# A helical minibinder against a DUF6036 protein

A methionine at the end of a helical segment offers a flexible, nonpolar side chain amid acidic neighbours, and marks one end of the binding site on a DUF6036 domain-containing protein from Lentisphaerota. All structures and binding effects described here are computed, not measured.

Target sequence: MKRQQFDDILLKAVKESKSKLIIIGSQAFFAATQSDNIPGIVEMSDEVDIFPENISDIESIECSIGEKSEYFDRYGIYAHALEDIERHMLTEEWRDRLVTYKVKDGSHGSEYEVLCLSLRDVCINKLCFGRPKDYDFVSNVVSNGHISMEEIESLAGSVQSKYRNILRQNIEKAKEFILHHRAFGKAL

Starting binder, 66 residues: MTPREFAELEKALEEAAQAIYDAASRRKSSSGGSSSSGIIAFLWFLVFALLELRYALKRYRRRRAQ

In silico complex, binder last:
Amino acid sequence: MKRQQFDDILLKAVKESKSKLIIIGSQAFFAATQSDNIPGIVEMSDEVDIFPENISDIESIECSIGEKSEYFDRYGIYAHALEDIERHMLTEEWRDRLVTYKVKDGSHGSEYEVLCLSLRDVCINKLCFGRPKDYDFVSNVVSNGHISMEEIESLAGSVQSKYRNILRQNIEKAKEFILHHRAFGKAL
Amino acid sequence: MTPREFAELEKALEEAAQAIYDAASRRKSSSGGSSSSGIIAFLWFLVFALLELRYALKRYRRRRAQ
């Protein structure tokens, strides 16, 4: 999605919620830079992953702007509201790395704040899930110079102990994915 | 196509890529022989082709939405 689409959907999410929102996943990238020069891989994503601190806000967000909403049918982007951040947040001290992102309500002159996951934490969580689309995301942000594998690996020791072995394996899979992706690009 | 129909097709491509990736992982863990490396490389090529098709579909949808 474009930055304006991200701002518009977040404003609607904030108005549907009574609690702080934490943005995770690929769209948290918008808080890493104030530039309009957003990577194509981030711009092409249609989903914003939102954790409301009050679980009662999940249904309101999903009904208003979720995957099955009229909002998605009209605007081609949607929110996915998450009920269990512990399932998705596998790094320790990730709260200390949260980035504040400001969303303006132009009609009232109001300003709202959401929290976004750091890019290092986004990459670590994606590598812990280890799906082809997760490796594709990590490959793109690394290959385009937004983050290095060394920076991602710097947080590997900060994951919960039960995920350290799978993360270590998936870091090696991500390096393999990057190499095969470069070979695929050359074969074209 | 509606945005929902595009999302359903994109999700199907993602699921196909997942299935092929899982097949490549199973072959790698059950076989270490040089003959299986060619099949693994082909499965990786299919994963990338499906992911590239997913992005081509997203670009097409965005052009039509303008």

The binder's second helix spans the site. Its K58, R61 and R62 pair with target D46 near that methionine, M44, and its Y55 hydrogen-bonds to target D136. Binder W44, F45 and F48 lie along a target helix bearing F177, H180, H181 and F184, while the first helix crosses target P132. Each mutant is built on and compared with the template, the best design so far.

## The contacts around target D136 and M44

Variant F45P/Y55D has a predicted affinity about equal to the template's. Proline keeps the contact with target F184, while aspartate gives up target I41 and the D136 hydrogen bond and rests against M44. That bond appears dispensable here, but neither edit is kept.

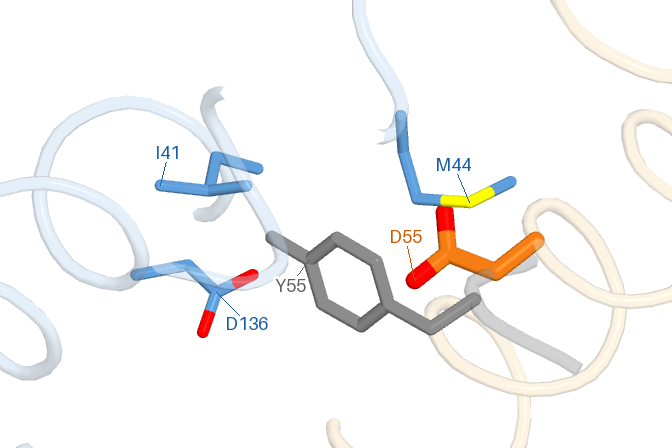
Binder Y55D near target I41, M44 and D136, with the old side chain gray, the new one orange and target residues blue. The close-ups each come from a single predicted structure, whose polar contacts are dashed; a bond that most other predictions lack is treated as absent in the text.

When L51N/Y55V goes into the binder, predicted affinity falls. Both original residues touch target D136, and the mutant cannot be placed reliably. A polar residue at 51 and a shorter one at 55 may leave the centre poorly filled.

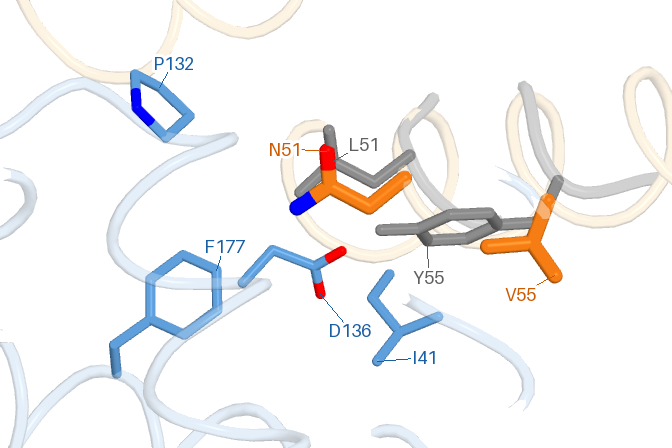
Y55V and L51N laid onto the template's pose, with target I41, P132, D136 and F177.

Here L51R/R61N/R62T is examined, and modelled binding is diminished. The edits remove the leucine against target D136 and both arginines that pair with target D46. Lost charge pairing is a plausible cost, though there is no dependable pose to confirm it.

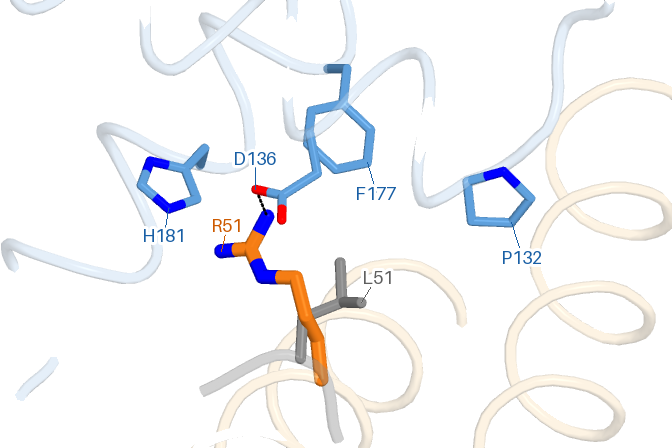
L51R with target P132, D136, F177 and H181.

With A7F/K58N in place, predicted binding stays about level. Binder F7 finds no lasting partner. N58 retains lysine's packing and backbone hydrogen bond with target M44 but lacks its salt bridge to D46, suggesting that this bridge adds little. The starting design remains the template.

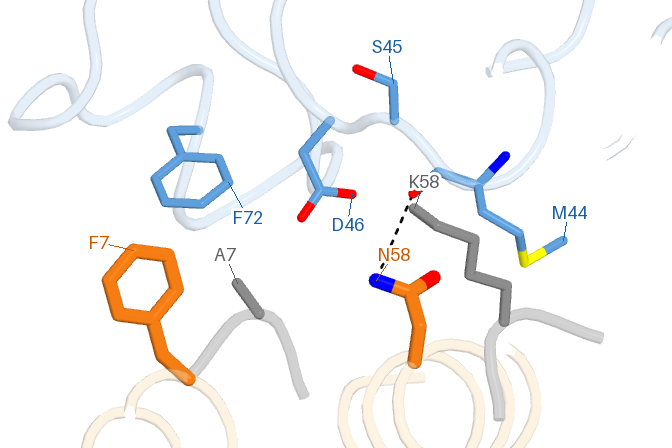
K58N and A7F with target M44, S45, D46 and F72.

## The aromatic face around target F177

The Y21W/W44F/R61K change helps predicted binding. On the first helix, W21 keeps target P132 and Y135 and also reaches K173 and F177. Binder F44 holds target H180 but releases E176 and F177, and K61 loses the bridge to target D46. Binder A17 and L51 gain packing on target P132, and L51 on F177 too. The broader ring at 21 may outweigh the losses, although its effect is not isolated. All three edits enter the template.

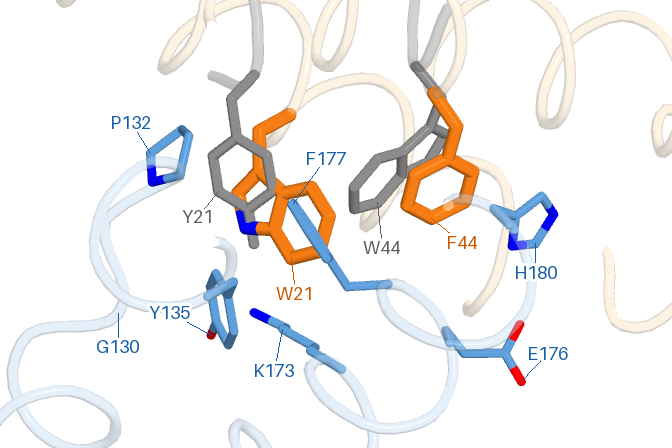
Y21W and W44F with target P132, Y135, K173, E176, F177 and H180.

Variant F48Y/Y55F/R62N has a computed affinity far below the template's, and its placement is uncertain. It adds a hydroxyl among the target's rings, removes the one that bonds to target D136, and drops the arginine that engages target E43, M44 and D46. Any of these could contribute.

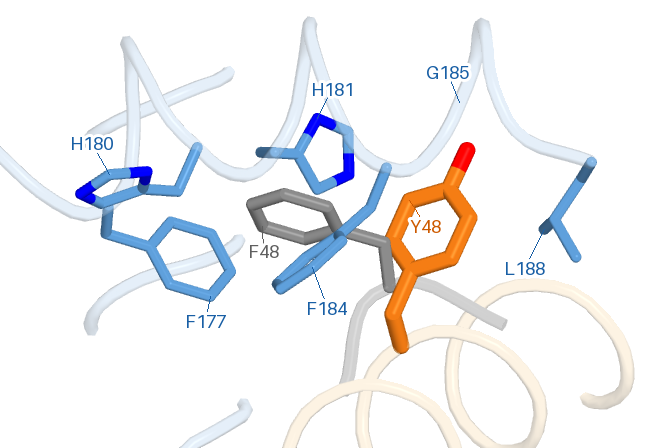
F48Y with target F177, H180, H181 and F184.

When W21T/S25W/F48D is introduced, expected affinity falls steeply. No credible bound arrangement emerges. Binder S25 only grazes target K173, whereas W21 and F48 both cover target F177. Exchanging those rings for small polar or charged groups probably sacrifices much nonpolar packing.

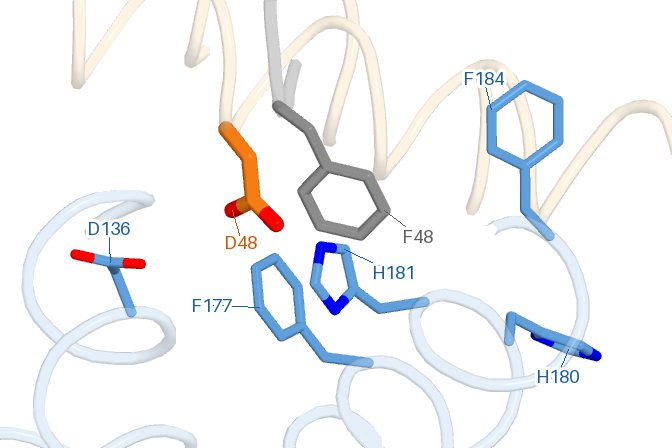
F48D with target D136, F177, H180, H181 and F184.

## The second helix from target M44 to F184

Here K11R/K58T is examined, and predicted binding is greatly enhanced. Position 11 has no stable contact before or after, and threonine sits against target M44 as lysine does in the template. Binder L51 gains target K133, while binder R54 no longer lies near that like charge. Reduced repulsion may help, but the contacts do not fully explain so large a gain. Both edits are carried forward.

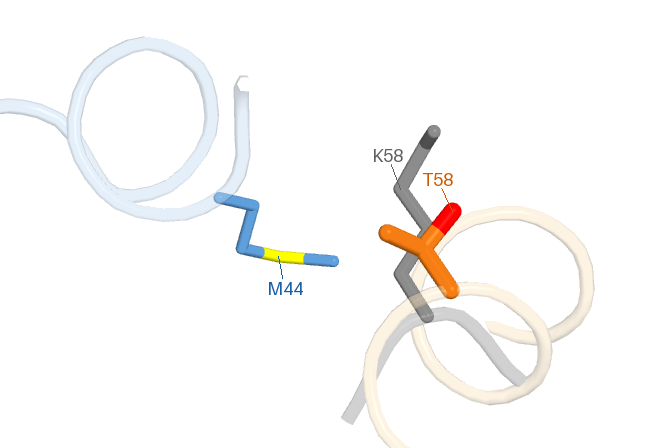
K58T with target M44.

With A7L/Y55N in place, modelled binding is essentially unchanged. Unlike alanine, L7 reaches target E67, F72 and Y78. N55 keeps target M44 but loses I41 and D136. A gain on one helix may offset a loss on the other, and the template stands.

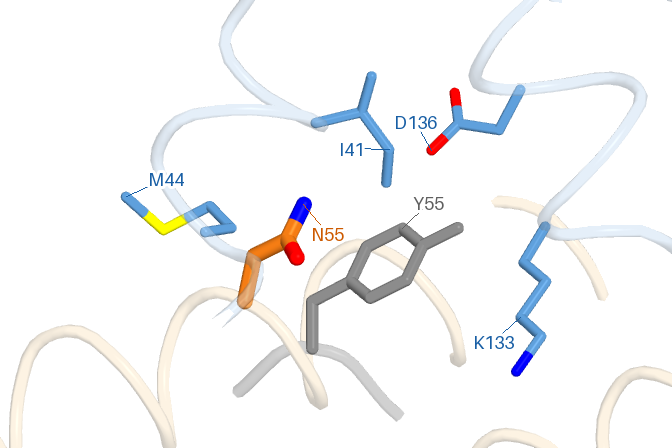
Y55N with target I41, M44, K133 and D136.

The A19V/E52Q change badly hurts predicted binding. Neither position has a steady target contact in template or mutant, and binder F44 even gains target F177, so the contacts do not explain the result. Valine's low helix propensity and the lost charge are untested possibilities.

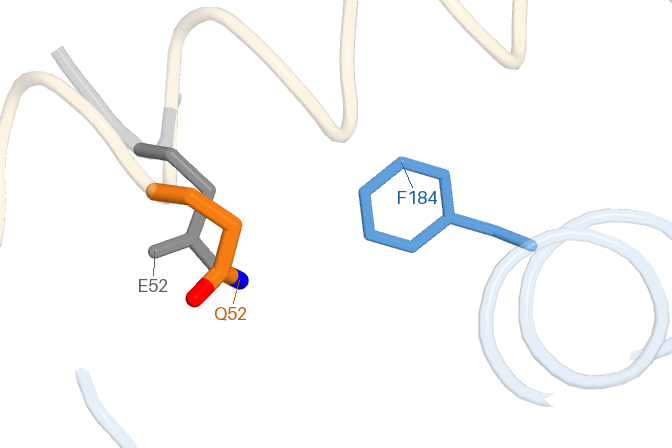
E52Q with target F184.

Variant F45D/Y55N/A65V shows a large decrease in computed affinity. D45 trades packing on target F184 for a hydrogen bond to H180, N55 only brushes target M44 and D136, and position 65 stays unengaged. Since Y55N is tolerated alongside A7L, the cost may lie in F45D or in weakening two patches without compensation.

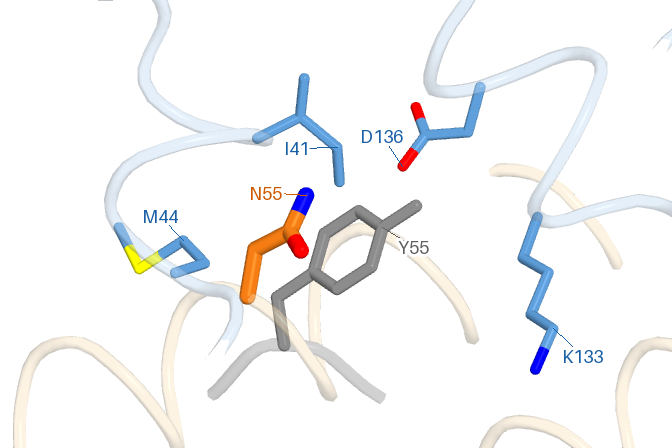
Y55N with target I41, M44, K133 and D136.

When K28H/Y55M/A56V goes into the binder, predicted affinity drops sharply, and the complex is poorly defined. Histidine is unlikely to sustain K28's salt bridge to target E176, and methionine cannot donate Y55's hydrogen bond to target D136. Binder A56 has no regular contact to lose.

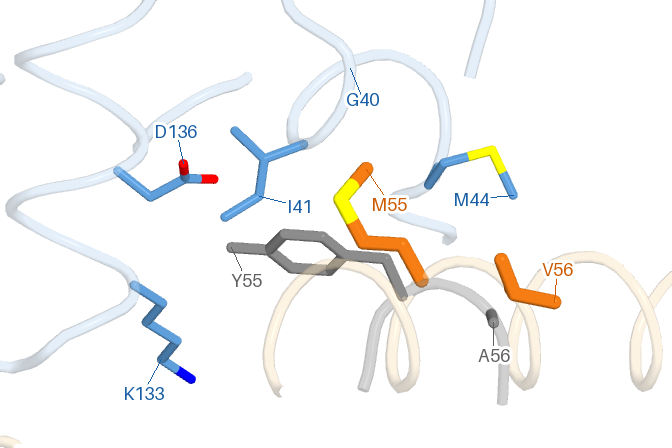
Y55M and A56V with target G40, I41, M44, K133 and D136.

With I40V/F44L/F48Y in place, expected binding falls a long way. Position 40 remains marginal, L44 moves from target H180 to F184, and Y48 leaves target H180 while adding G185 and L188. Binder Y55 also loses packing on target D136. The helix may be seated less well despite its new contacts.

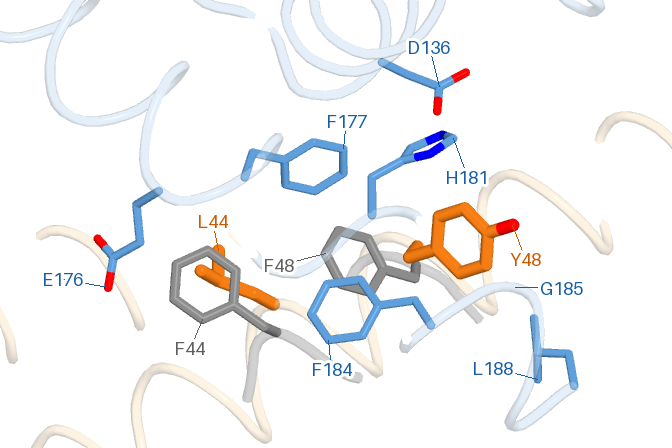
F48Y and F44L with target E176, F177, H181, F184, G185 and L188.

The A56M/T58R/R59F change strongly hurts modelled binding. Position 56 stays unengaged, R58 adds a hydrogen bond to the backbone of target M44, and F59 scarcely reaches that residue, against which R59 packs. Binder K61 gains a bridge to target D46, but the F44 contact with target E176 and the L51 contact with target K133 disappear. The added polar bonds apparently do not compensate.

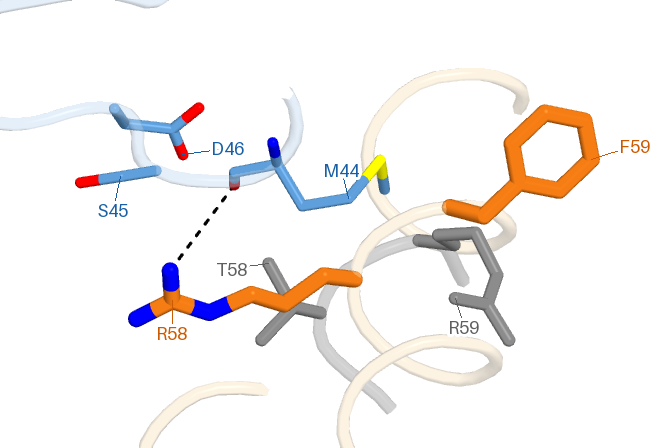
T58R and R59F with target M44, S45 and D46.

Variant I40V/F44Q/F48M has a much lower predicted affinity than the template. V40 loses a faint contact with target H180, and Q44 only skims that histidine, where phenylalanine packs against it and E176. Binder R62 also lets go of target M44. M48 keeps all of F48's neighbours, hinting that the same partners need not mean the same fit.

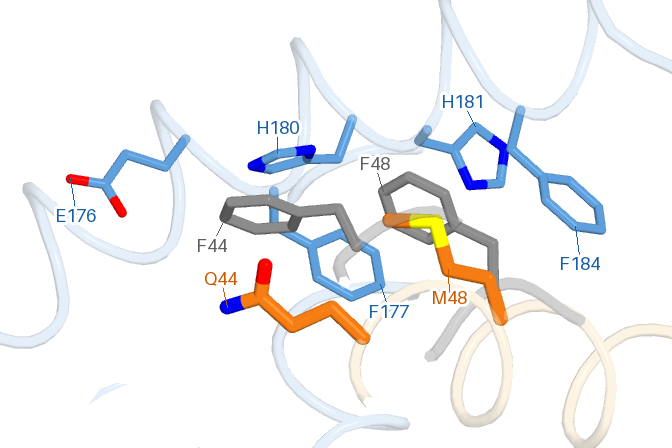
F48M and F44Q with target E176, F177, H180, H181 and F184.

## The rim at target K173, F72 and F184

Variant I20A/S25V/S37E shows increased computed affinity relative to the template. Valine packs against target K173, which serine hardly reaches, plausibly using the lysine's nonpolar stem. Positions 20 and 37 have no persistent contacts before or after, but could act through the binder's fold or charge. All three edits are kept.

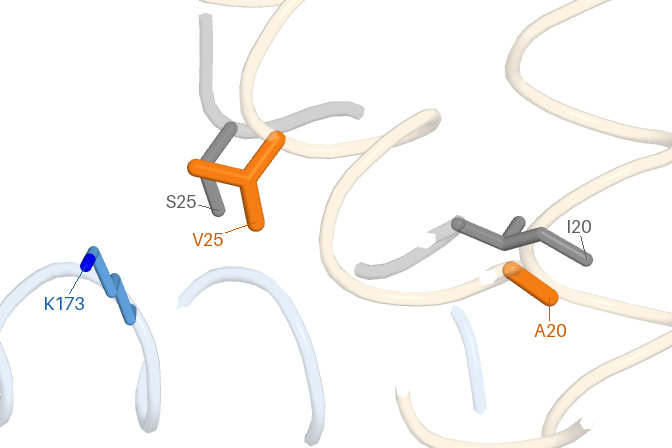
S25V and I20A with target K173.

When A7L/F45D is introduced, predicted affinity falls. L7 again gains target E67, F72 and Y78, but D45 has only a glancing contact with target F184. Binder W21 loses target K173, and L51 loses target K133 and F177, suggesting that the new patch does not repay a looser centre.

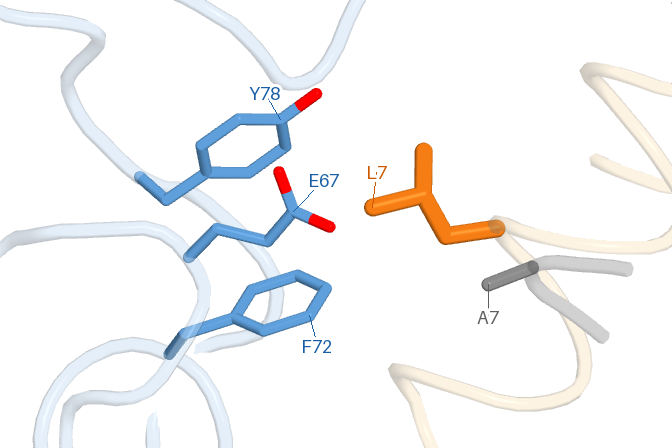
A7L with target E67, F72 and Y78, the old binder laid onto the new pose.

Here S29E/F45D is examined, and modelled binding is greatly diminished. Position 29 stays out of steady contact, and D45 still meets target F184. However, binder W21, L51 and Y55 lose packing on target K173, F177 and D136, respectively. A carboxylate is probably a poor partner for the F184 ring, although F45D is never tested alone.

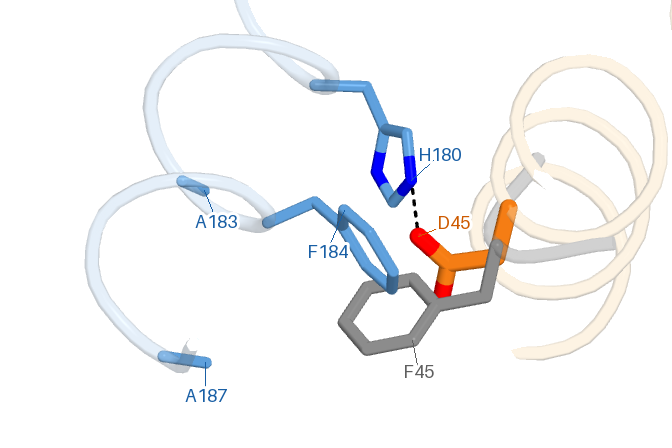
F45D with target H180, A183, F184 and A187.

## The interface as a whole

The best design carries K11R/I20A/Y21W/S25V/S37E/W44F/K58T/R61K. Its interface is modelled with confidence, and it is predicted to bind far better than the starting design.

Final sequence: MTPREFAELERALEEAAQAAWDAAVRRKSSSGGSSSEGIIAFLFFLVFALLELRYALTRYKRRRAQ

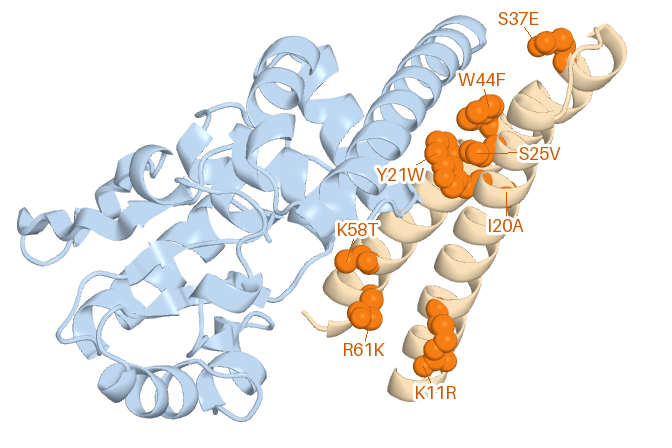
The final complex, with the target pale blue, the binder pale orange and side chains that differ from the start as orange spheres.

Because every mutant combines edits, preferences at single positions are inferences. The predictions favor a continuous nonpolar face on the binder: tryptophan at 21 spanning target P132 to F177, valine at 25 against target K173, leucine at 51 in the centre, and phenylalanines at 44, 45 and 48 along the target's aromatic helix. Near target M44 they favor compact threonine at 58. Binder K28, R59 and R62 supply positive charge opposite target E176, E43 and D46. Tyrosine at 55 suits target D136, although aspartate and asparagine are each tolerated in one combination.

The predictions disfavor mutants that put aspartate at 45, replace F48, or make position 51 polar or charged. They also caution against treating positions without contacts as free to change, and against gaining peripheral contacts at the expense of central packing.